# Substitutions in a minibinder against a methyltransferase domain

The target is the methylated-DNA-[protein]-cysteine S-methyltransferase DNA binding domain-containing protein from Pezizomycotina.

Target sequence: MPRTDEAEWWFNAVYEAVREIPPGCVTSYGHIALLLGYPKRPRQVGVCLKHLPAEEGEDFFHSGNVPWQRVVNSKGMVSHRGPGSAERQAEALRAEGVEVQSDSMGEFYVDVARYGWFPDRLPSEVLEEDAEEEEEV

Starting binder sequence: QSLAERLSELRRHDQRLPIRIQRQKNELEELEERGEGNGEAAIEVLEKIKKLKEKKEKAEGEMKEIRKKMQ

Backbone model:
């Protein structure tokens, strides 16, 4: 079942990476893909977030423990992942203290210069590499 | 540390090692496209990939052992 395991790995990797975004910050689909070693797969990151289960189910990762609201496009635009999703994302970001602007067309924007989070590597990965270096020295 | 806690720690390592390996593979591919696939930088990348694959094999082996003990 190796192809099923690879698809499951990707979903889990995306959700784990999104969980590392600090509260009050946003990042982009492309940056999550970059952090996971597949910079050409921002669309596949979006697929994972579109399919994130609701909290009421039995899934380990769900909308209650994955901060899906913290992922926007590279220009700071909130995506339309389904009916009403952009409004819910704007509300969730505002609850974290992130300013979300809206226009008359119903689009929502976040100031990426102010709220953006774009590390070169996942914080947990840096901590693991530091621990490994101490063991080897 | 309980067996369940050690297993959880190993699962996190196993989940993340493919990311680190893939980034090294991406670096090697870029070096090869620039004609630097036989250079010192490429040798360092290959050595790092080897070390990461060894870590993954060790983690997988230890997880199998722990699962046997927990059954």
């Amino acid at each position: 079942m190796p192809r099923t395991d690879e698809a499951e790995w990707w979903f889990n990797a995306v959700y784990e990476a999104v969980r590392e975004i600090p509260p009050g910050c946003v990042t982009s689909y492309g940056h999550i893909a970059l952090l996971l070693g597949y910079p050409k797969r921002p669309r596949q990151v979006g697929v994972c977030l579109k399919h994130l289960p609701a909290e009421e189910g039995e899934d380990f990762f769900h909308s209650g423990n994955v901060p899906w609201q913290r992922v926007v496009n590279s220009k700071g635009m909130v995506s339309h992942r389904g009916p009403g999703s952009a409004e819910r994302q704007a509300e969730a970001l505002r609850a974290e203290g992130v300013e979300v602007q809206s226009d008359s067309m119903g689009e929502f924007y976040v100031d990426v210069a102010r709220y953006g989070w774009f590390p070169d590597r996942l914080p947990s990965e840096v901590l693991e590499e530091d621990a490994e270096e101490e063991e080897e020295v | 540390q309980s067996l369940a806690e050690r297993l959880s720690e190993l699962r996190r390592h196993d989940q993340r090692l493919p990311i680190r390996i893939q980034r090294q593979k991406n670096e090697l591919e870029e070096l090869e496209e620039r004609g630097e696939g036989n250079g010192e930088a490429a040798i360092e990348v290959l050595e790092k990939i080897k070390k990461l694959k060894e870590k993954k094999e060790k983690a997988e082996g230890e997880m199998k052992e722990i699962r046997k003990k927990m059954q």

All structures and binding changes here are computational predictions, not measurements.

## The binder's first helix

Q: Step 1 changes the binder's Q to V at position 15 and R to I at position 23. Would this beat the starting design?

A: Probably not; they are predicted to be even, so the start remains the current lead. V15 keeps a backbone hydrogen bond to target W9 and shifts its packing to target A13. I23 gives up a salt bridge to target E125 and a hydrogen bond to target L35. The substitutions may offset each other.

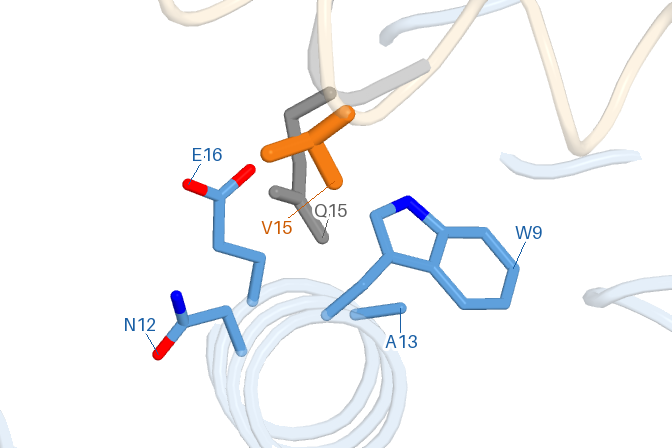
Q to V at position 15 beside target W9, N12, A13 and E16, with the old side chain gray, the new orange and target residues blue. Each close-up shows one of several predicted models, with close polar atoms joined by dashes; a bond that most other predictions lack is treated as absent in the text.

Q: Imagine Q to M at position 1 and K to L at position 25. How would affinity compare?

A: Predicted affinity is roughly unchanged. Neither position, one at the binder's tip and one in its first helix, has a lasting target contact before or after.

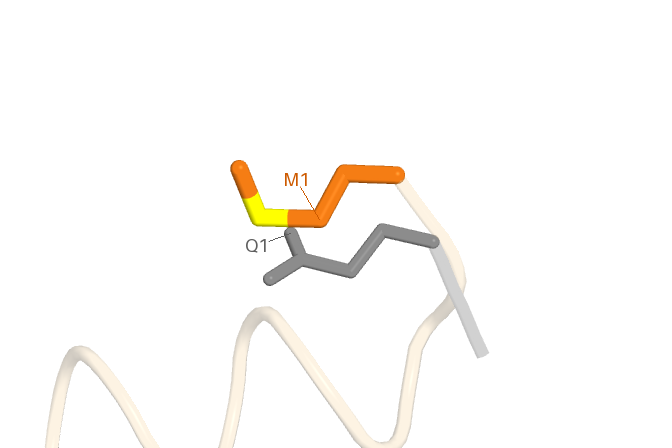
Q to M at position 1, with no target residue near enough to draw.

Q: What's the likely effect of R to L at position 16 and R to V at position 23?

A: A large predicted loss in binding. Binder R16 forms salt bridges with target E20 and E128, and R23 with target E125. Hydrocarbon side chains cannot replace these, and the variant cannot be placed reliably on the target.

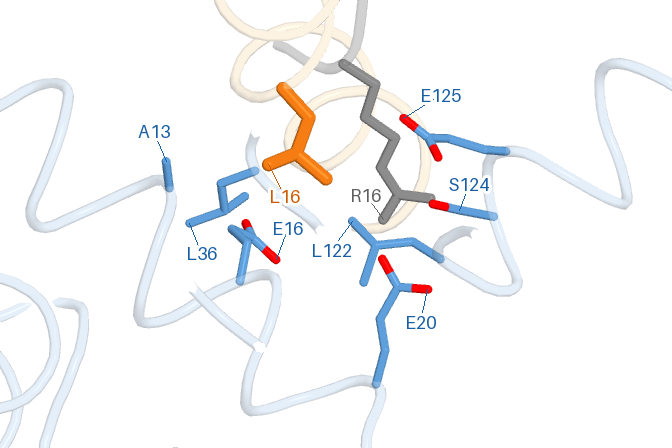
R to L at position 16 near target E20, S124 and E125.

Q: Would R to N at both positions 16 and 20 beat the current lead?

A: Probably not; it is predicted to fall short, with an uncertain placement. Binder R20 pairs with target E129 and E132. Asparagine is polar but short and neutral, which suggests that polarity alone does not satisfy these glutamates.

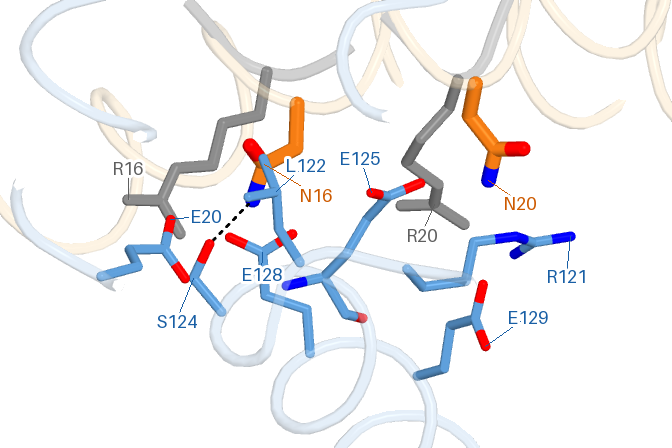
R to N at positions 16 and 20 near target E20, E125, E128 and E129.

## Around target L35, G37 and W9

Q: Suppose the binder carries R to M at position 23 and N to H at position 26. How would affinity compare?

A: Predicted affinity is much lower. The original residues hydrogen-bond to the target backbone at L35 and G37. Methionine cannot donate such a bond and histidine may fit poorly, though no dependable structure confirms this.

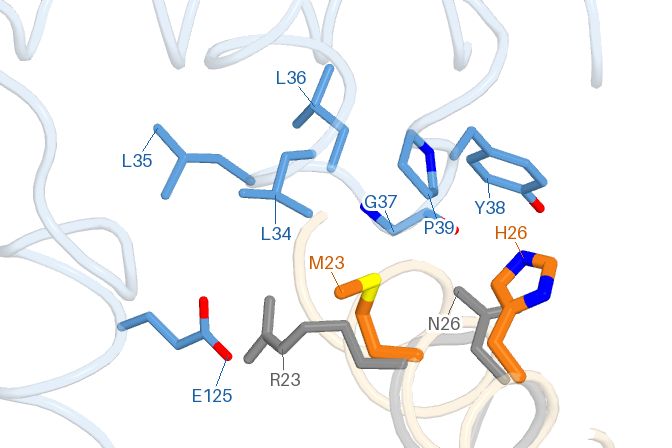
R to M at position 23 and N to H at position 26, overlaid on the earlier pose near target L35 and G37.

Q: What should we expect from Q to H at position 15 and R to A at position 16?

A: Likely a loss in binding. Binder Q15 lies against target W9 and hydrogen-bonds to it, while R16 supplies salt bridges that alanine cannot. The new arrangement is uncertain, and either substitution could be responsible.

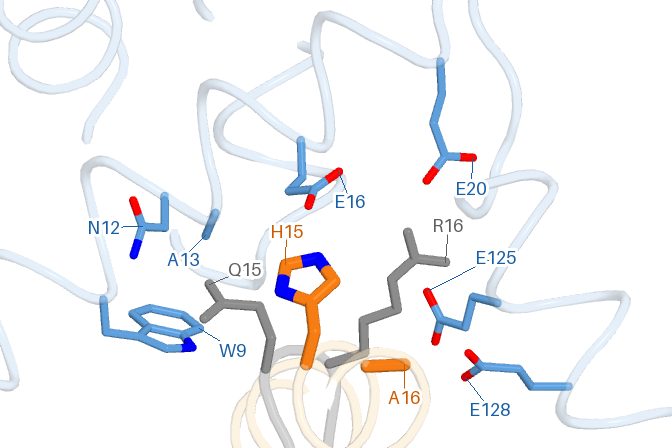
Q to H at position 15 and R to A at position 16, overlaid on the earlier pose near target W9, E20 and E128.

Q: If built, would R to A at position 23 with N to T at position 26 outdo the current lead?

A: Probably not; it is predicted to fall far short, with no settled binding mode. Both side chains are shorter and may no longer reach the target backbone at L35 and G37.

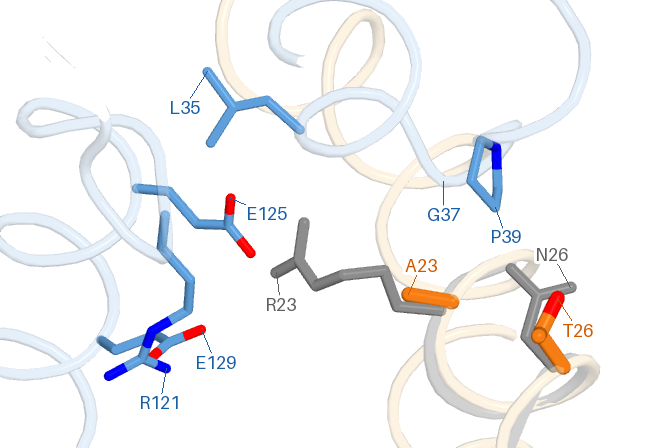
R to A at position 23 and N to T at position 26, overlaid on the earlier pose near target L35, G37 and E125.

Q: Picture I to E at position 19 and Q to Y at position 22. Where would affinity land?

A: Lower, by prediction. Binder I19 rests on target W9 and L36, and Q22 hydrogen-bonds to target Y38. Added charge or bulk could disturb this patch, but the modelled complex is too uncertain to say which.

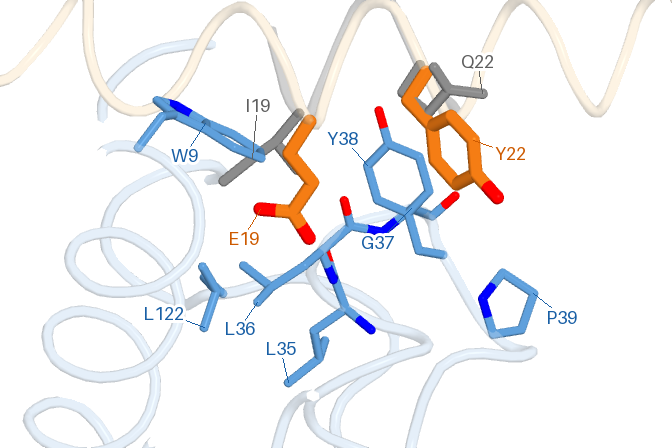
I to E at position 19 and Q to Y at position 22, overlaid on the earlier pose near target W9, L36 and Y38.

Q: What's the likely effect of R to F at position 16 and I to F at position 19?

A: A large predicted loss, without a trustworthy structure. Binder F16 cannot form arginine's salt bridges, and a rigid ring at position 19 may crowd target W9 and L36.

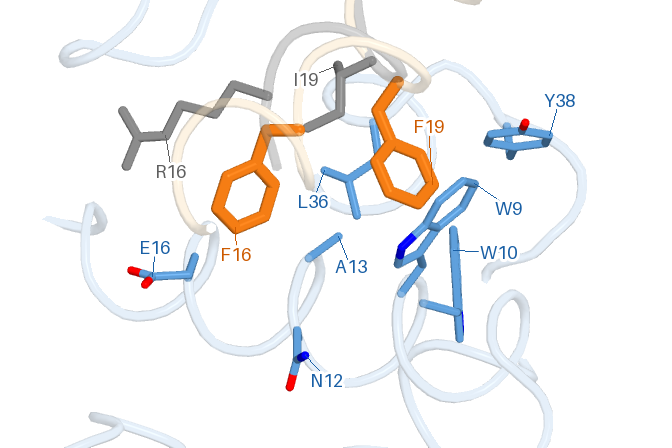
R to F at position 16 and I to F at position 19 near target W9, E16 and L36.

Q: Would Q to Y at position 15 with R to E at position 23 beat the current lead?

A: Probably not; computed binding is weaker and the placement unclear. Binder E23 would face target E125 with a like charge, and tyrosine may be too bulky beside target W9.

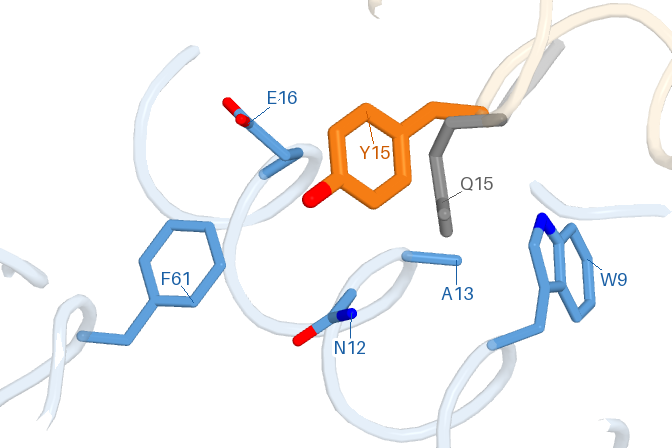
Q to Y at position 15 near target W9, N12 and A13.

## The target's acidic helix

Q: Imagine R to E at position 6 and H to R at position 13. How would affinity compare?

A: It is predicted to be comparable. Position 6 makes no persistent contact either way. Binder H13 leans on target E128, whereas R13 only grazes it, so no new salt bridge appears.

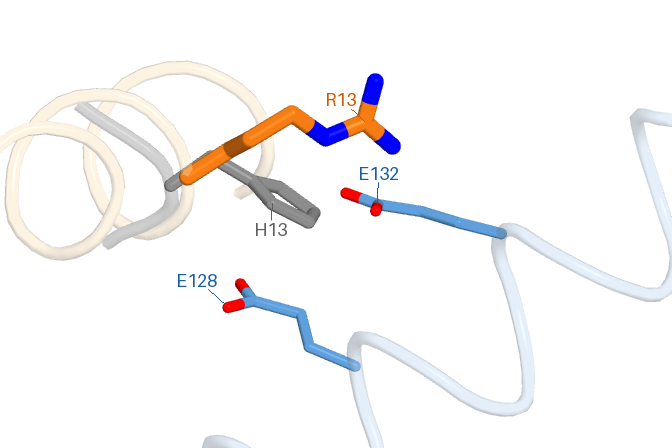
H to R at position 13 near target E128 and E132.

Q: What follows from R to E at position 23 and K to R at position 55?

A: Likely a large loss in binding, with no reliable fit. K55, on the binder's second helix, pairs with target E132. Arginine preserves that charge, making the reversal opposite target E125 the likelier cause.

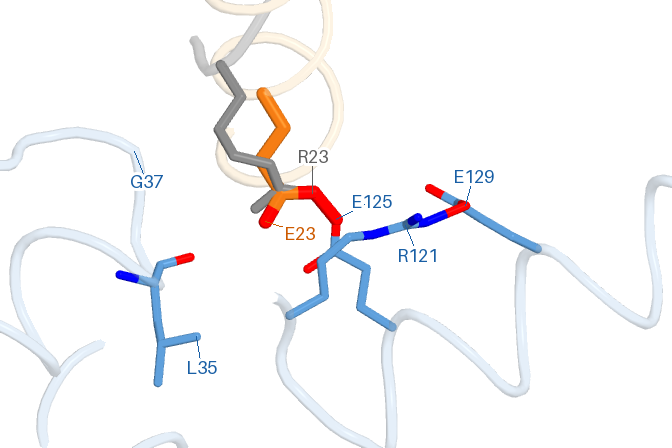
R to E at position 23 near target L35, R121 and E125.

Q: Would R to E at position 23 beat the current lead if paired with K to Q at position 55?

A: Probably not; it is predicted to trail far behind, again without a clear placement. Neither salt bridge, to target E125 or E132, can survive these substitutions.

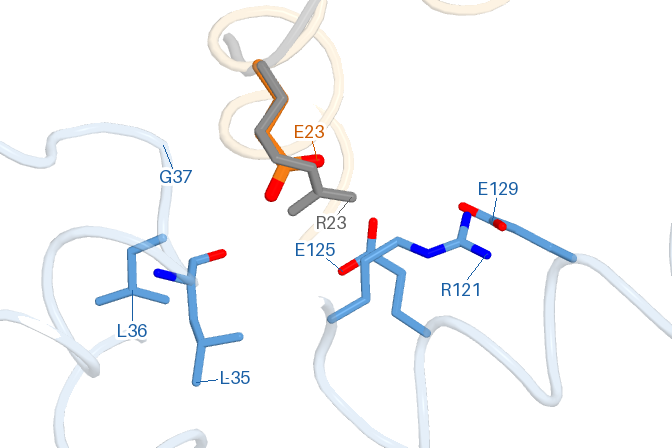
R to E at position 23, overlaid on the earlier pose near target E125 and E129.

## The target helix bearing W9

Q: Consider Q to F at position 15 and Q to I at position 22. How would affinity compare?

A: Expected affinity is lower, and the geometry is unresolved. Isoleucine cannot keep the hydrogen bond to target Y38, and phenylalanine may fit awkwardly beside target W9.

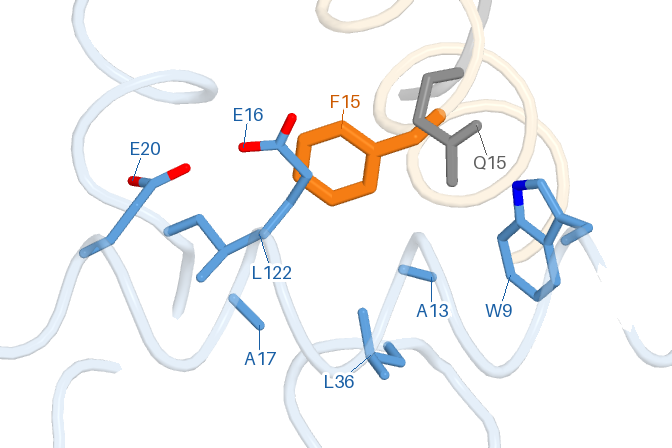
Q to F at position 15 near target W9, A13 and E16.

Q: What's the likely effect of S to D at position 8 and Q to I at position 15?

A: A predicted gain in binding, and this variant becomes the current lead. Binder I15 retains the backbone hydrogen bond to target W9 and now nestles against target N12, A13 and E16. Position 8 holds no stable contact, so the broader packing is a plausible, though not isolated, cause.

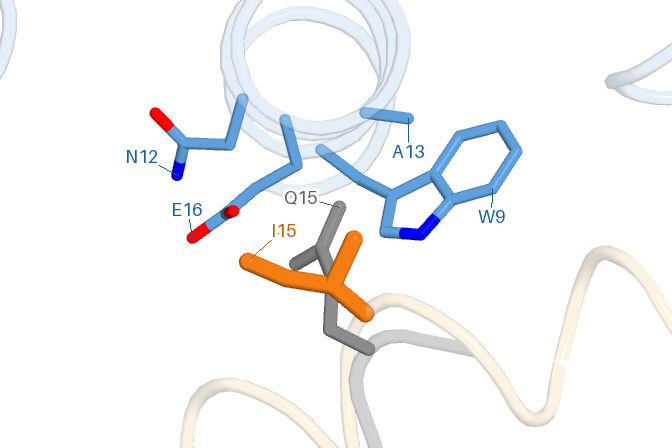
Q to I at position 15 near target W9, N12, A13 and E16.

Q: Would adding P to I at position 18 and I to E at position 19 beat the current lead?

A: Probably not; they are computed to be even, and neither substitution is kept. Position 18 still touches target W9. Binder E19 keeps target L36 but loses W9 and approaches the like-charged E125. New packing by binder R12 and I15 may compensate.

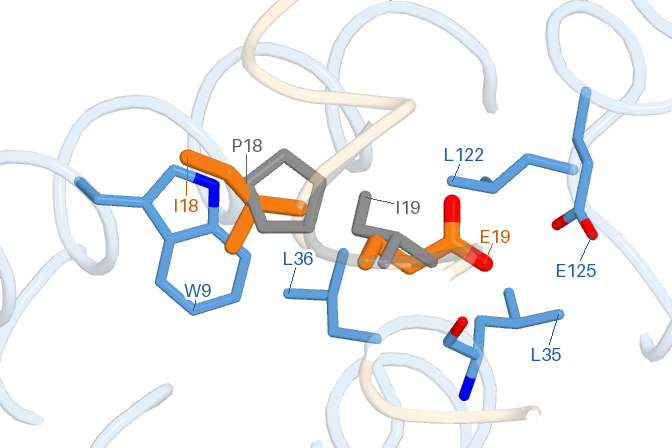
P to I at position 18 and I to E at position 19 near target W9, L36 and E125.

Q: Imagine P to K at position 18 and A to V at position 59. How would affinity compare?

A: Predicted affinity is much higher, and both substitutions join the current lead. Binder K18 lies against target W9, as proline does, and adds a salt bridge to target E6. Binder I15 trades its backbone bond to W9 for packing. Removing proline may also relax the helix, while position 59 shows no regular target contact.

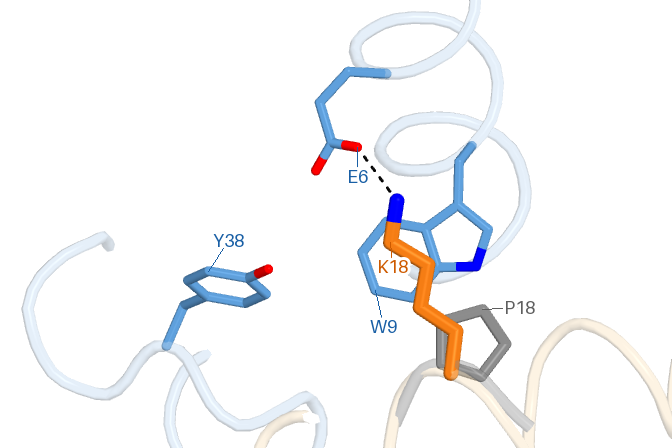
P to K at position 18 near target E6, W9 and Y38.

Q: What should we expect from R to K at position 12 and K to H at position 18?

A: A predicted gain, so both are carried forward. Binder H18 stays against target W9 and exchanges the E6 salt bridge for a hydrogen bond to target Y38, perhaps suiting this aromatic corner better. Binder K12 keeps the contact with target E16, though it sits near the positive target R19.

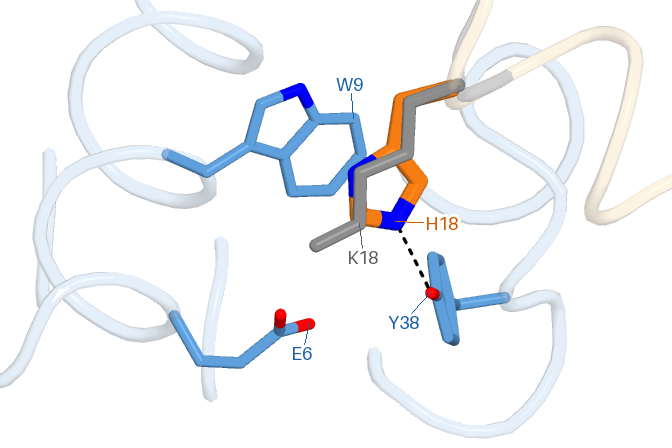
K to H at position 18 near target E6, W9 and Y38.

Q: Would I to V at position 15 with R to K at position 20 beat the current lead?

A: Probably not; predicted binding is far weaker. Binder V15 touches target A13 but loses W9 and N12. Binder K20 pairs with target E128 alone, where arginine also reaches E129 and E132. Binder I19 slips off target W9 too, so conservative substitutions can shed important contacts.

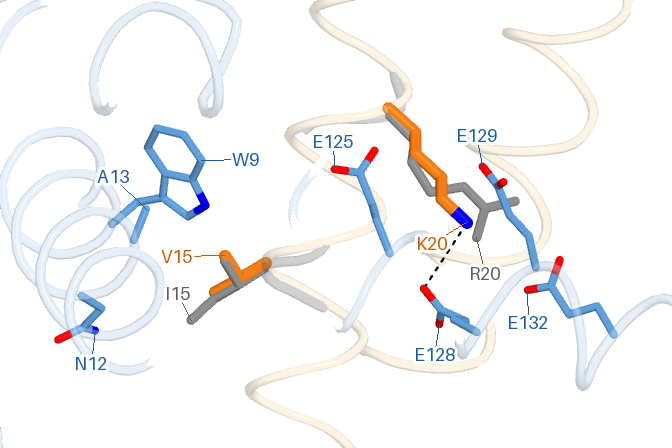
I to V at position 15 and R to K at position 20 near target W9, A13, E128 and E132.

## The whole interface

The best design comes from step 18 and is predicted to bind far better than the start. It carries D8, K12, I15, H18 and V59.

Final sequence: QSLAERLDELRKHDIRLHIRIQRQKNELEELEERGEGNGEAAIEVLEKIKKLKEKKEKVEGEMKEIRKKMQ

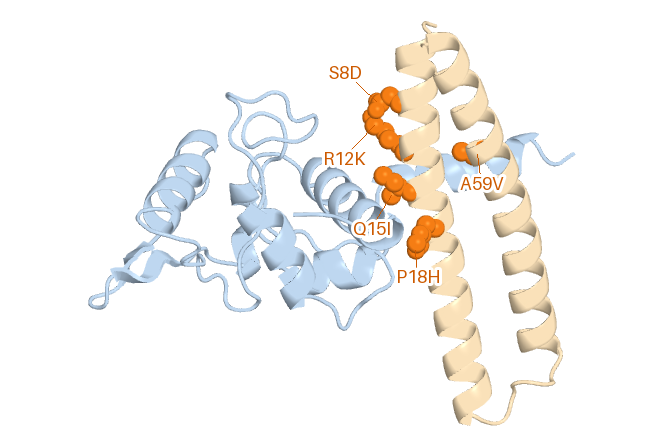
The final complex, with the target pale blue, the binder pale orange and side chains that differ from the start as orange spheres.

The predictions favor a binder whose first helix carries most of the interface. Around target W9, they favor isoleucine at position 15 and a residue at 18 that both packs and makes a polar contact, with histidine in the best design. I19 covers target W9 and L36, although glutamate is tolerated there in one pairing.

Opposite the target's glutamates, they favor long, positive side chains: R16, R20 and R23, supported by K55. Along the target's G37 and Y38 loop, they favor the hydrogen-bonding Q22 and N26.

Because substitutions come in pairs, individual blame is tentative. Still, the predictions disfavor rings at position 15, replacing R16, R20, Q22 or N26, and a negative charge at 23, where only isoleucine appears in a variant that holds level.